The target was a phage integrase central domain-containing protein from Moraxella caprae.

Target sequence: MDPLENRDAQKQNELIKRANTLNHFIDEWQTIQHAKNLAPDTYRKQNDNTARIRKSLGHLQITDISPATIIEFVNDIQKTRIYKGIEVKGVLKSILQIAVSRRIINHNPASDLTGTYT

Starting nanobody, numbered sequentially along the chain: QVQLQESGGGLVQAGGSLRLSCAASGTIFSIYNNGWYRQAPGKEREFVAAIFYTGGTFYADSVKGRFTISRDNAKNTVYLQMNSLKPEDTAVYYCAVFKYSDDSGYYKTYWGQGTQVTVSS

Here is the predicted structure of the unmutated complex.
Amino acid sequence: MDPLENRDAQKQNELIKRANTLNHFIDEWQTIQHAKNLAPDTYRKQNDNTARIRKSLGHLQITDISPATIIEFVNDIQKTRIYKGIEVKGVLKSILQIAVSRRIINHNPASDLTGTYT
Amino acid sequence: QVQLQESGGGLVQAGGSLRLSCAASGTIFSIYNNGWYRQAPGKEREFVAAIFYTGGTFYADSVKGRFTISRDNAKNTVYLQMNSLKPEDTAVYYCAVFKYSDDSGYYKTYWGQGTQVTVSS
Repeated sequence: MDPLENRDAQKQNELIKRANTLNHFIDEWQTIQHAKNLAPDTYRKQNDNTARIRKSLGHLQITDISPATIIEFVNDIQKTRIYKGIEVKGVLKSILQIAVSRRIINHNPASDLTGTYT
Repeated sequence: QVQLQESGGGLVQAGGSLRLSCAASGTIFSIYNNGWYRQAPGKEREFVAAIFYTGGTFYADSVKGRFTISRDNAKNTVYLQMNSLKPEDTAVYYCAVFKYSDDSGYYKTYWGQGTQVTVSS
């Protein structure tokens, strides 16, 4: 393979991997939120909530995120910060709804979770 | 350092068309989400269109069906094709790149200098 073609193939592979991760859907969600012209405090809360999601779940393929994955993640937050866990769960649900709308998954795995505070 | 430069603005009659271009240095458009915003005199900057790095698009309701965002990865350039222009489309148009920064931990917007579009009756 020509070295120039190999660099292009590596860029395409990186784009494919990003397109299939939760980080891709977080990026899309944040772009759409930016279109809403929200208050600065709302952006700060969103940045904190998405940073938590990225750190723990962002690298996962969207199809590998199960209700059990989400319950474990939210419960870990809720050990010390119950209301932060509720906020983060709500944001995660909204992000995953983009994947449902794109028909990547048939059902939102954050819907109707048992075992987390509401 | 991210630098964005818009071009293609100008004066056009209502019903006309313009194509805006945004060239980038210091970033690669194809691996980030990109957008166009506009600001009319005395108004807040408002969203126009976005193109996601997967190629998907999202439009403000006021431009849907008239404007098309696209990207040429080989030229590292984002375009906004504006058809059926109306006087209310008169504004400075800004190119944007949206990046998550590992260094800051925040989603960041990088803006261009803007290009004036004026639509006369």

Every structure and binding outcome described here was computed, not measured.

The first mutant, I31N/Y53R/Y107F, pushed predicted binding upward. In CDR1, N31 gave up the contacts I31 had made with target L15 and R18. In CDR2, Y53 had touched target L15, R18, H24 and D27, whereas R53 kept only the packing and hydrogen bond with H24. In CDR3, F107 lost the tyrosine's hydrogen bonds to target D27 and T31 but lay against D27, Q30, T31 and H34, suggesting that this helix face suited a plain aromatic ring. Binder T54 also gained hydrogen bonds to target E28 and R102. No swap could be credited alone, and all three entered the parent sequence, the best design so far.

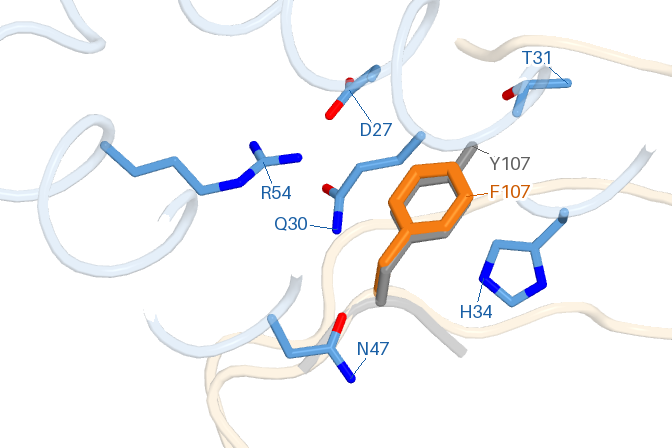
Y107F near target D27, Q30, T31 and H34, with the old side chain gray, the new one orange and target residues blue. Each close-up shows one of several predicted models, with close polar atoms joined by dashes; a bond that most other predictions lack is treated as absent in the text.

The R53G/Y100L mutant was predicted to bind worse than the parent sequence. Glycine lost the arginine's hold on target H24 and only grazed A19. In CDR3, L100 kept the tyrosine's contact with target R54 and added D27, which binder F107 no longer touched. Losing H24 or the ring beside R54 could each have mattered.

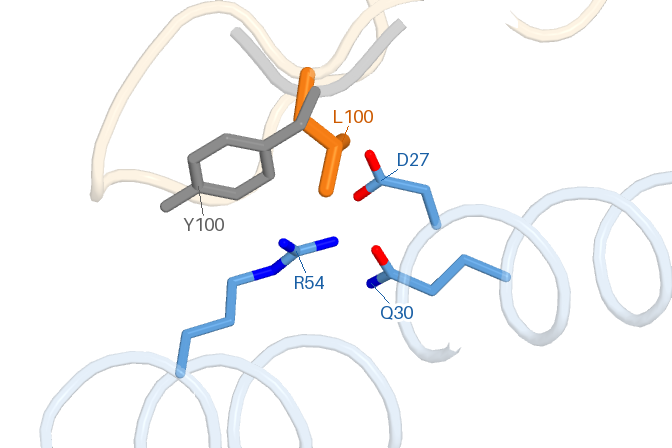
Y100L with target D27, Q30 and R54.

For N31R/G56A, the predicted strength of binding stayed about the same. Neither asparagine nor arginine at binder position 31 touched the target steadily, and CDR2 position 56 only brushed target R102 before and after. Both seemed peripheral, and the parent sequence was kept.

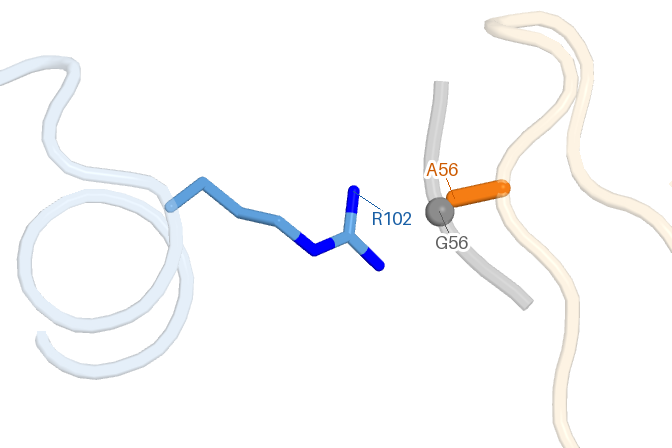
G56A beside target R102.

The F98T mutant probably bound worse, going by the prediction. In CDR3, F98 had rested on target T31, but threonine made no lasting contact and the binder shifted its pose. The shorter side chain apparently could not replace the ring's support.

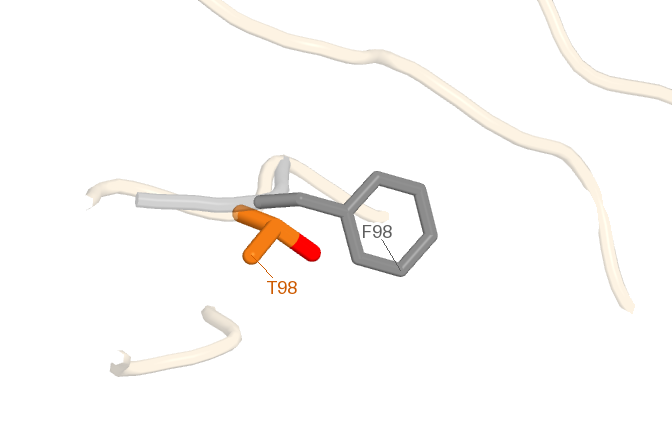
F98T, with the old binder laid onto the new pose and no target residue near enough to draw.

Carrying F52L/F98E/F107V, the binder was severely impaired in predicted binding. No reliable pose emerged. The swaps removed the CDR2 ring at position 52, which had covered target E28, T31 and I32, along with the rings at 98 and 107. All had met target T31, so stripping the aromatic cover from this patch was a plausible cause.

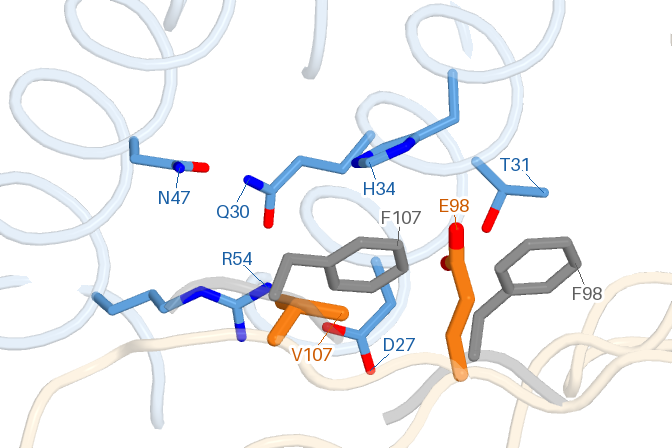
F107V and F98E laid onto the earlier pose, with target D27, Q30, T31 and H34.

Y100K/F107W drove predicted binding sharply downward. The mutant could not be placed with confidence. Lysine put a positive charge where Y100 had lain against target R54, and tryptophan may have been too bulky for the site F107 occupied, but these effects could not be separated.

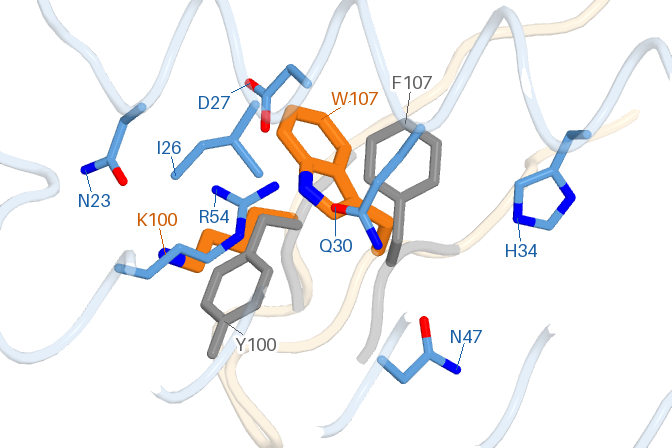
F107W and Y100K laid onto the earlier pose, with target D27, Q30, H34 and R54.

The T54G mutant was expected to bind about as well as the parent sequence. T54 had touched target H24 and F25 and hydrogen-bonded to E28 and R102, and glycine kept none of this. New contacts elsewhere, including a hydrogen bond from the binder's F107 backbone to target N47, may have compensated. The swap was not kept.

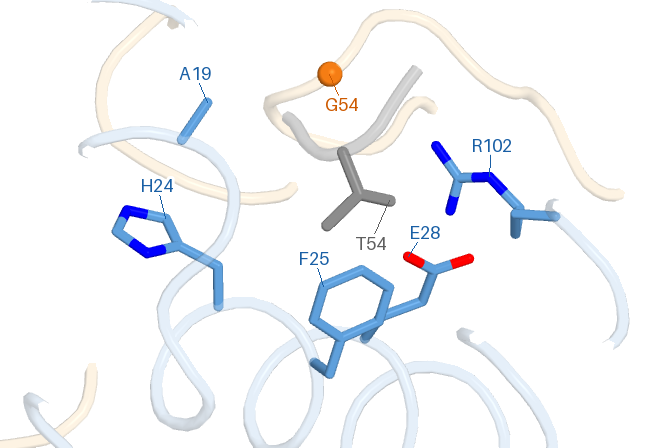
T54G with target H24, F25, E28 and R102.

For F52L/R53N/Y100F, the predicted strength of binding shrank. The pose moved: L52 touched target D27 instead of E28, T31 and I32, N53 lost target H24, and F100 left target R54 for Q30 and T31. Binder N33 also lost its hydrogen bonds to target D27 and T31. The shorter CDR2 side chains may have anchored the original pose less well, though the swap at 100 could have contributed.

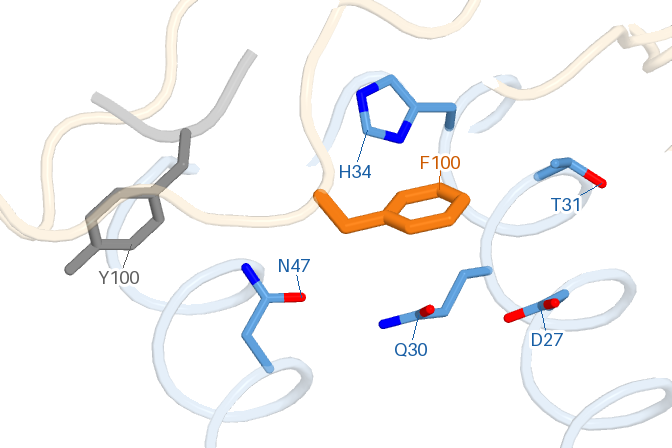
Y100F, with the old binder laid onto the new pose, near target Q30, T31 and H34.

The F98Y mutant probably bound better, according to the model. Tyrosine rested on target T31 just as phenylalanine had. Elsewhere, binder N33 packed against target T31, the F107 backbone hydrogen-bonded to target N47, and T109 hydrogen-bonded to target H34. The added hydroxyl had no clear partner, so it may have helped indirectly by settling CDR3. F98Y joined the parent sequence.

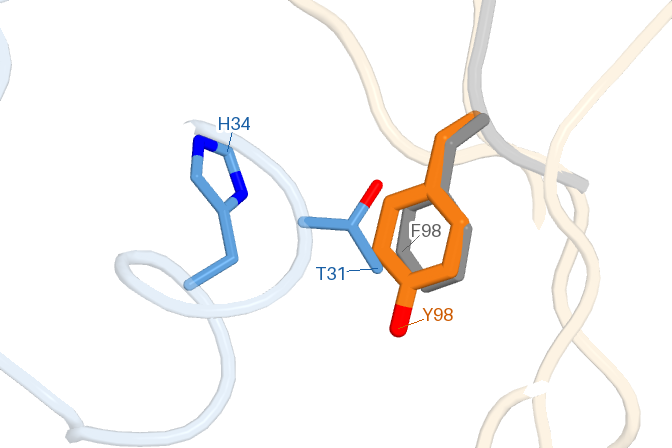
F98Y beside target T31 and H34.

With T54G/Y106R, the binder was essentially unchanged in predicted binding. Glycine again erased the threonine's contacts, now with target N20, H24, F25, E28 and R102, reinforcing the impression that they were dispensable. In CDR3, R106 lay against target N47 as Y106 had, so that contact did not seem to need a ring. Neither swap was carried forward.

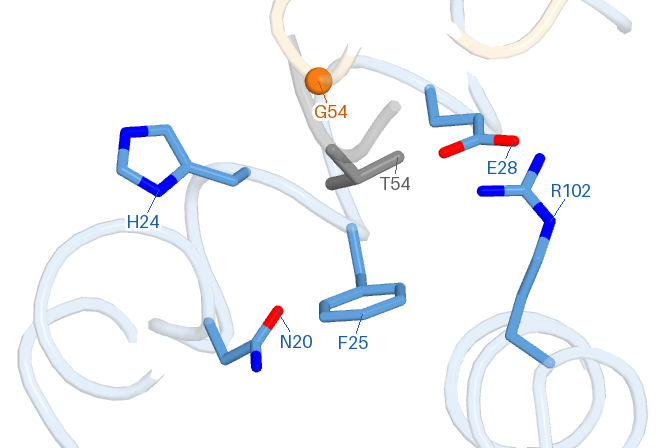
T54G with target N20, H24, F25, E28 and R102.

F58S/Y98Q/Y100K sent predicted binding steeply downward. In CDR2, serine nearly lost the hydrophobic contact F58 had made with target I32. Q98 traded packing on target T31 for a hydrogen bond, and K100 sat close to the like charge of target R54. Binder N33 also lost its hold on target D27 and T31. Lost ring packing and charge repulsion were both likely contributors.

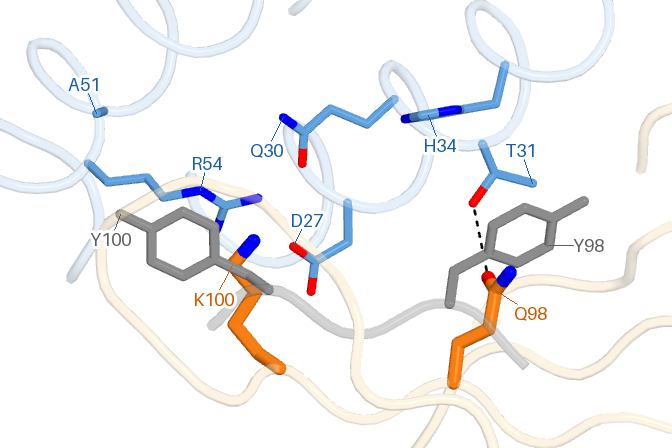
Y100K and Y98Q with target T31, H34 and R54.

The R53K/Y100H mutant was computed to bind worse. R53 had by now been hydrogen-bonding to target N20, H24 and the A19 backbone. Lysine lost those bonds but still touched H24 and formed a salt bridge with target D27. H100 kept the packing on target R54 and added a hydrogen bond, while binder F107 slipped off target D27 and T31. The new polar contacts apparently did not repay the losses, perhaps because lysine lacked arginine's broad hydrogen-bonding head.

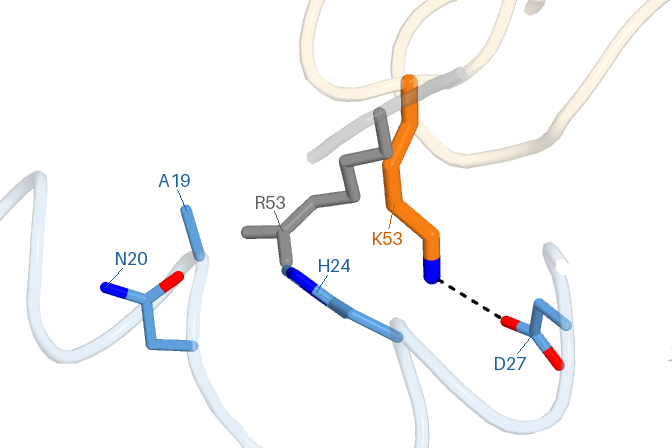
R53K with target A19, N20, H24 and D27.

For G105Q/F107S, the predicted strength of binding fell heavily. CDR3 residue G105 had only skimmed target N47 and A51, and glutamine found no steady partner. Serine lost all of F107's contacts, the pose shifted, and binder Y100 left target R54 for D27. Removing the ring looked the likelier cause, though it was not tested alone.

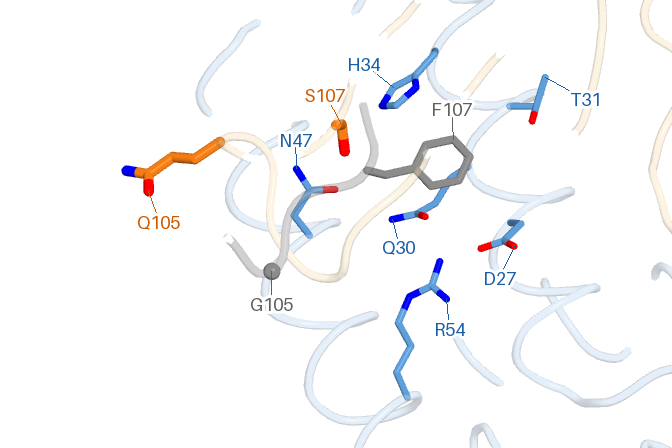
F107S and G105Q with target D27, Q30, T31, H34 and N47.

The T54K/Y98E mutant probably bound far worse, as modelled. It yielded no trustworthy pose. Since glycine had been tolerated at binder position 54, losing threonine was an unlikely explanation. Lysine might instead have crowded the site or repelled target R102, while glutamate replaced the ring on target T31 with a charge.

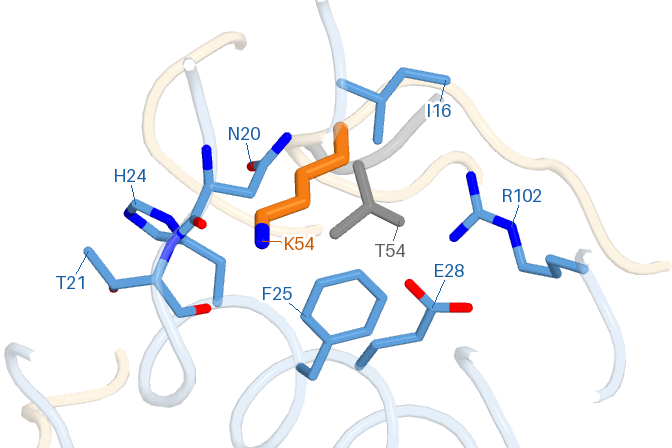
T54K laid onto the earlier pose, with target H24, F25, E28 and R102.

Carrying F52R/Y100W, the binder was greatly weakened in predicted binding. Its placement was too uncertain for contacts to be read. Arginine brought a charge to where F52 had covered target E28, T31 and the hydrophobic I32, and tryptophan enlarged the ring beside target R54. Either could have disrupted the fit.

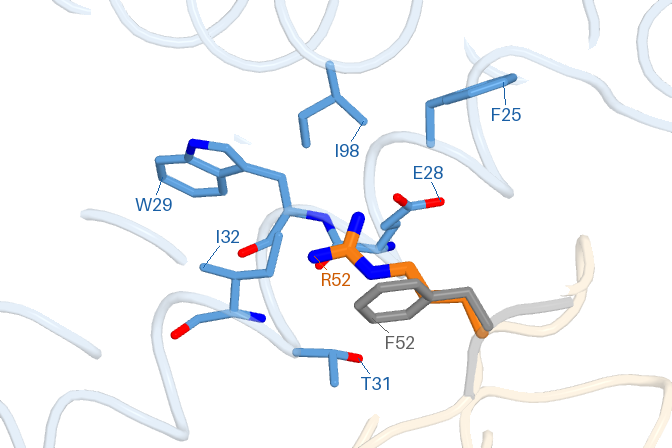
F52R laid onto the earlier pose, with target E28, T31 and I32.

G105L/T109I nudged no major contact out of place and raised predicted binding. L105, like glycine, only skimmed target N47 and A51. In CDR3, I109 exchanged the threonine's hydrogen bond to target H34 for packing against it. Nonpolar contact with the histidine ring may have helped, or leucine may have restrained the loop, but the contacts did not settle which. Both swaps were kept.

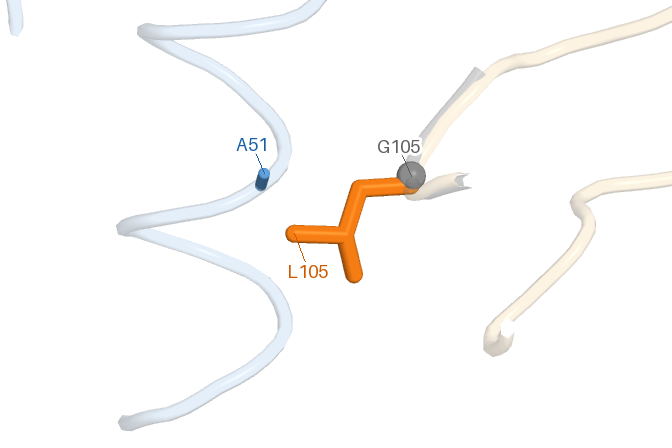
G105L beside target A51.

That mutant was the overall best, carrying I31N/Y53R/F98Y/G105L/Y107F/T109I. It had a confidently modelled interface and was predicted to bind far better than the starting nanobody.

Final sequence: QVQLQESGGGLVQAGGSLRLSCAASGTIFSNYNNGWYRQAPGKEREFVAAIFRTGGTFYADSVKGRFTISRDNAKNTVYLQMNSLKPEDTAVYYCAVYKYSDDSLYFKIYWGQGTQVTVSS

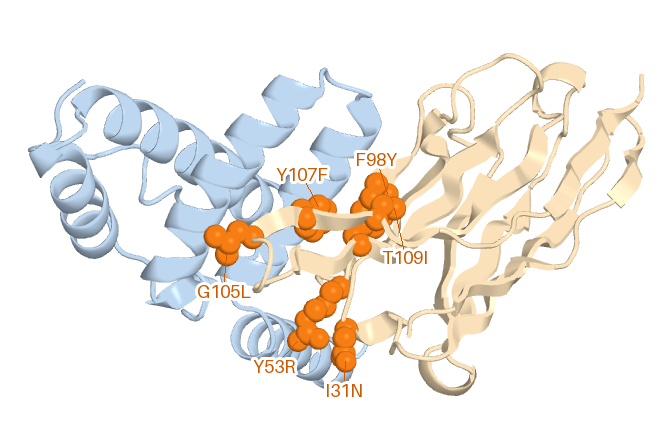
The final complex, with the target pale blue, the binder pale orange and the side chains changed from the start as orange spheres.

The predictions favored aromatic cover over the target helix from D27 to A35. Binder F52, Y98 and F107 converged on target T31, F58 and framework F47 covered the I32 and A35 end, and N33 supplied hydrogen bonds to target D27 and T31. Around this core, the favored design had R53 reaching target A19, N20 and H24, Y100 against target R54, and nonpolar I109 on target H34. Position 98 gave the clearest evidence, since single swaps placed tyrosine above phenylalanine and threonine below it. The other preferences were inferred from combined swaps or from contacts alone.

The predictions disfavored mutants with small or charged replacements for the core rings, tryptophan at binder position 100 or 107, or lysine facing target R54 or R102. Every mutant that replaced R53 or Y100 also fared worse, though always alongside other swaps. Binder positions 31, 56 and 106 appeared more permissive, and position 54 accepted glycine despite the hydrogen bonds it gave up.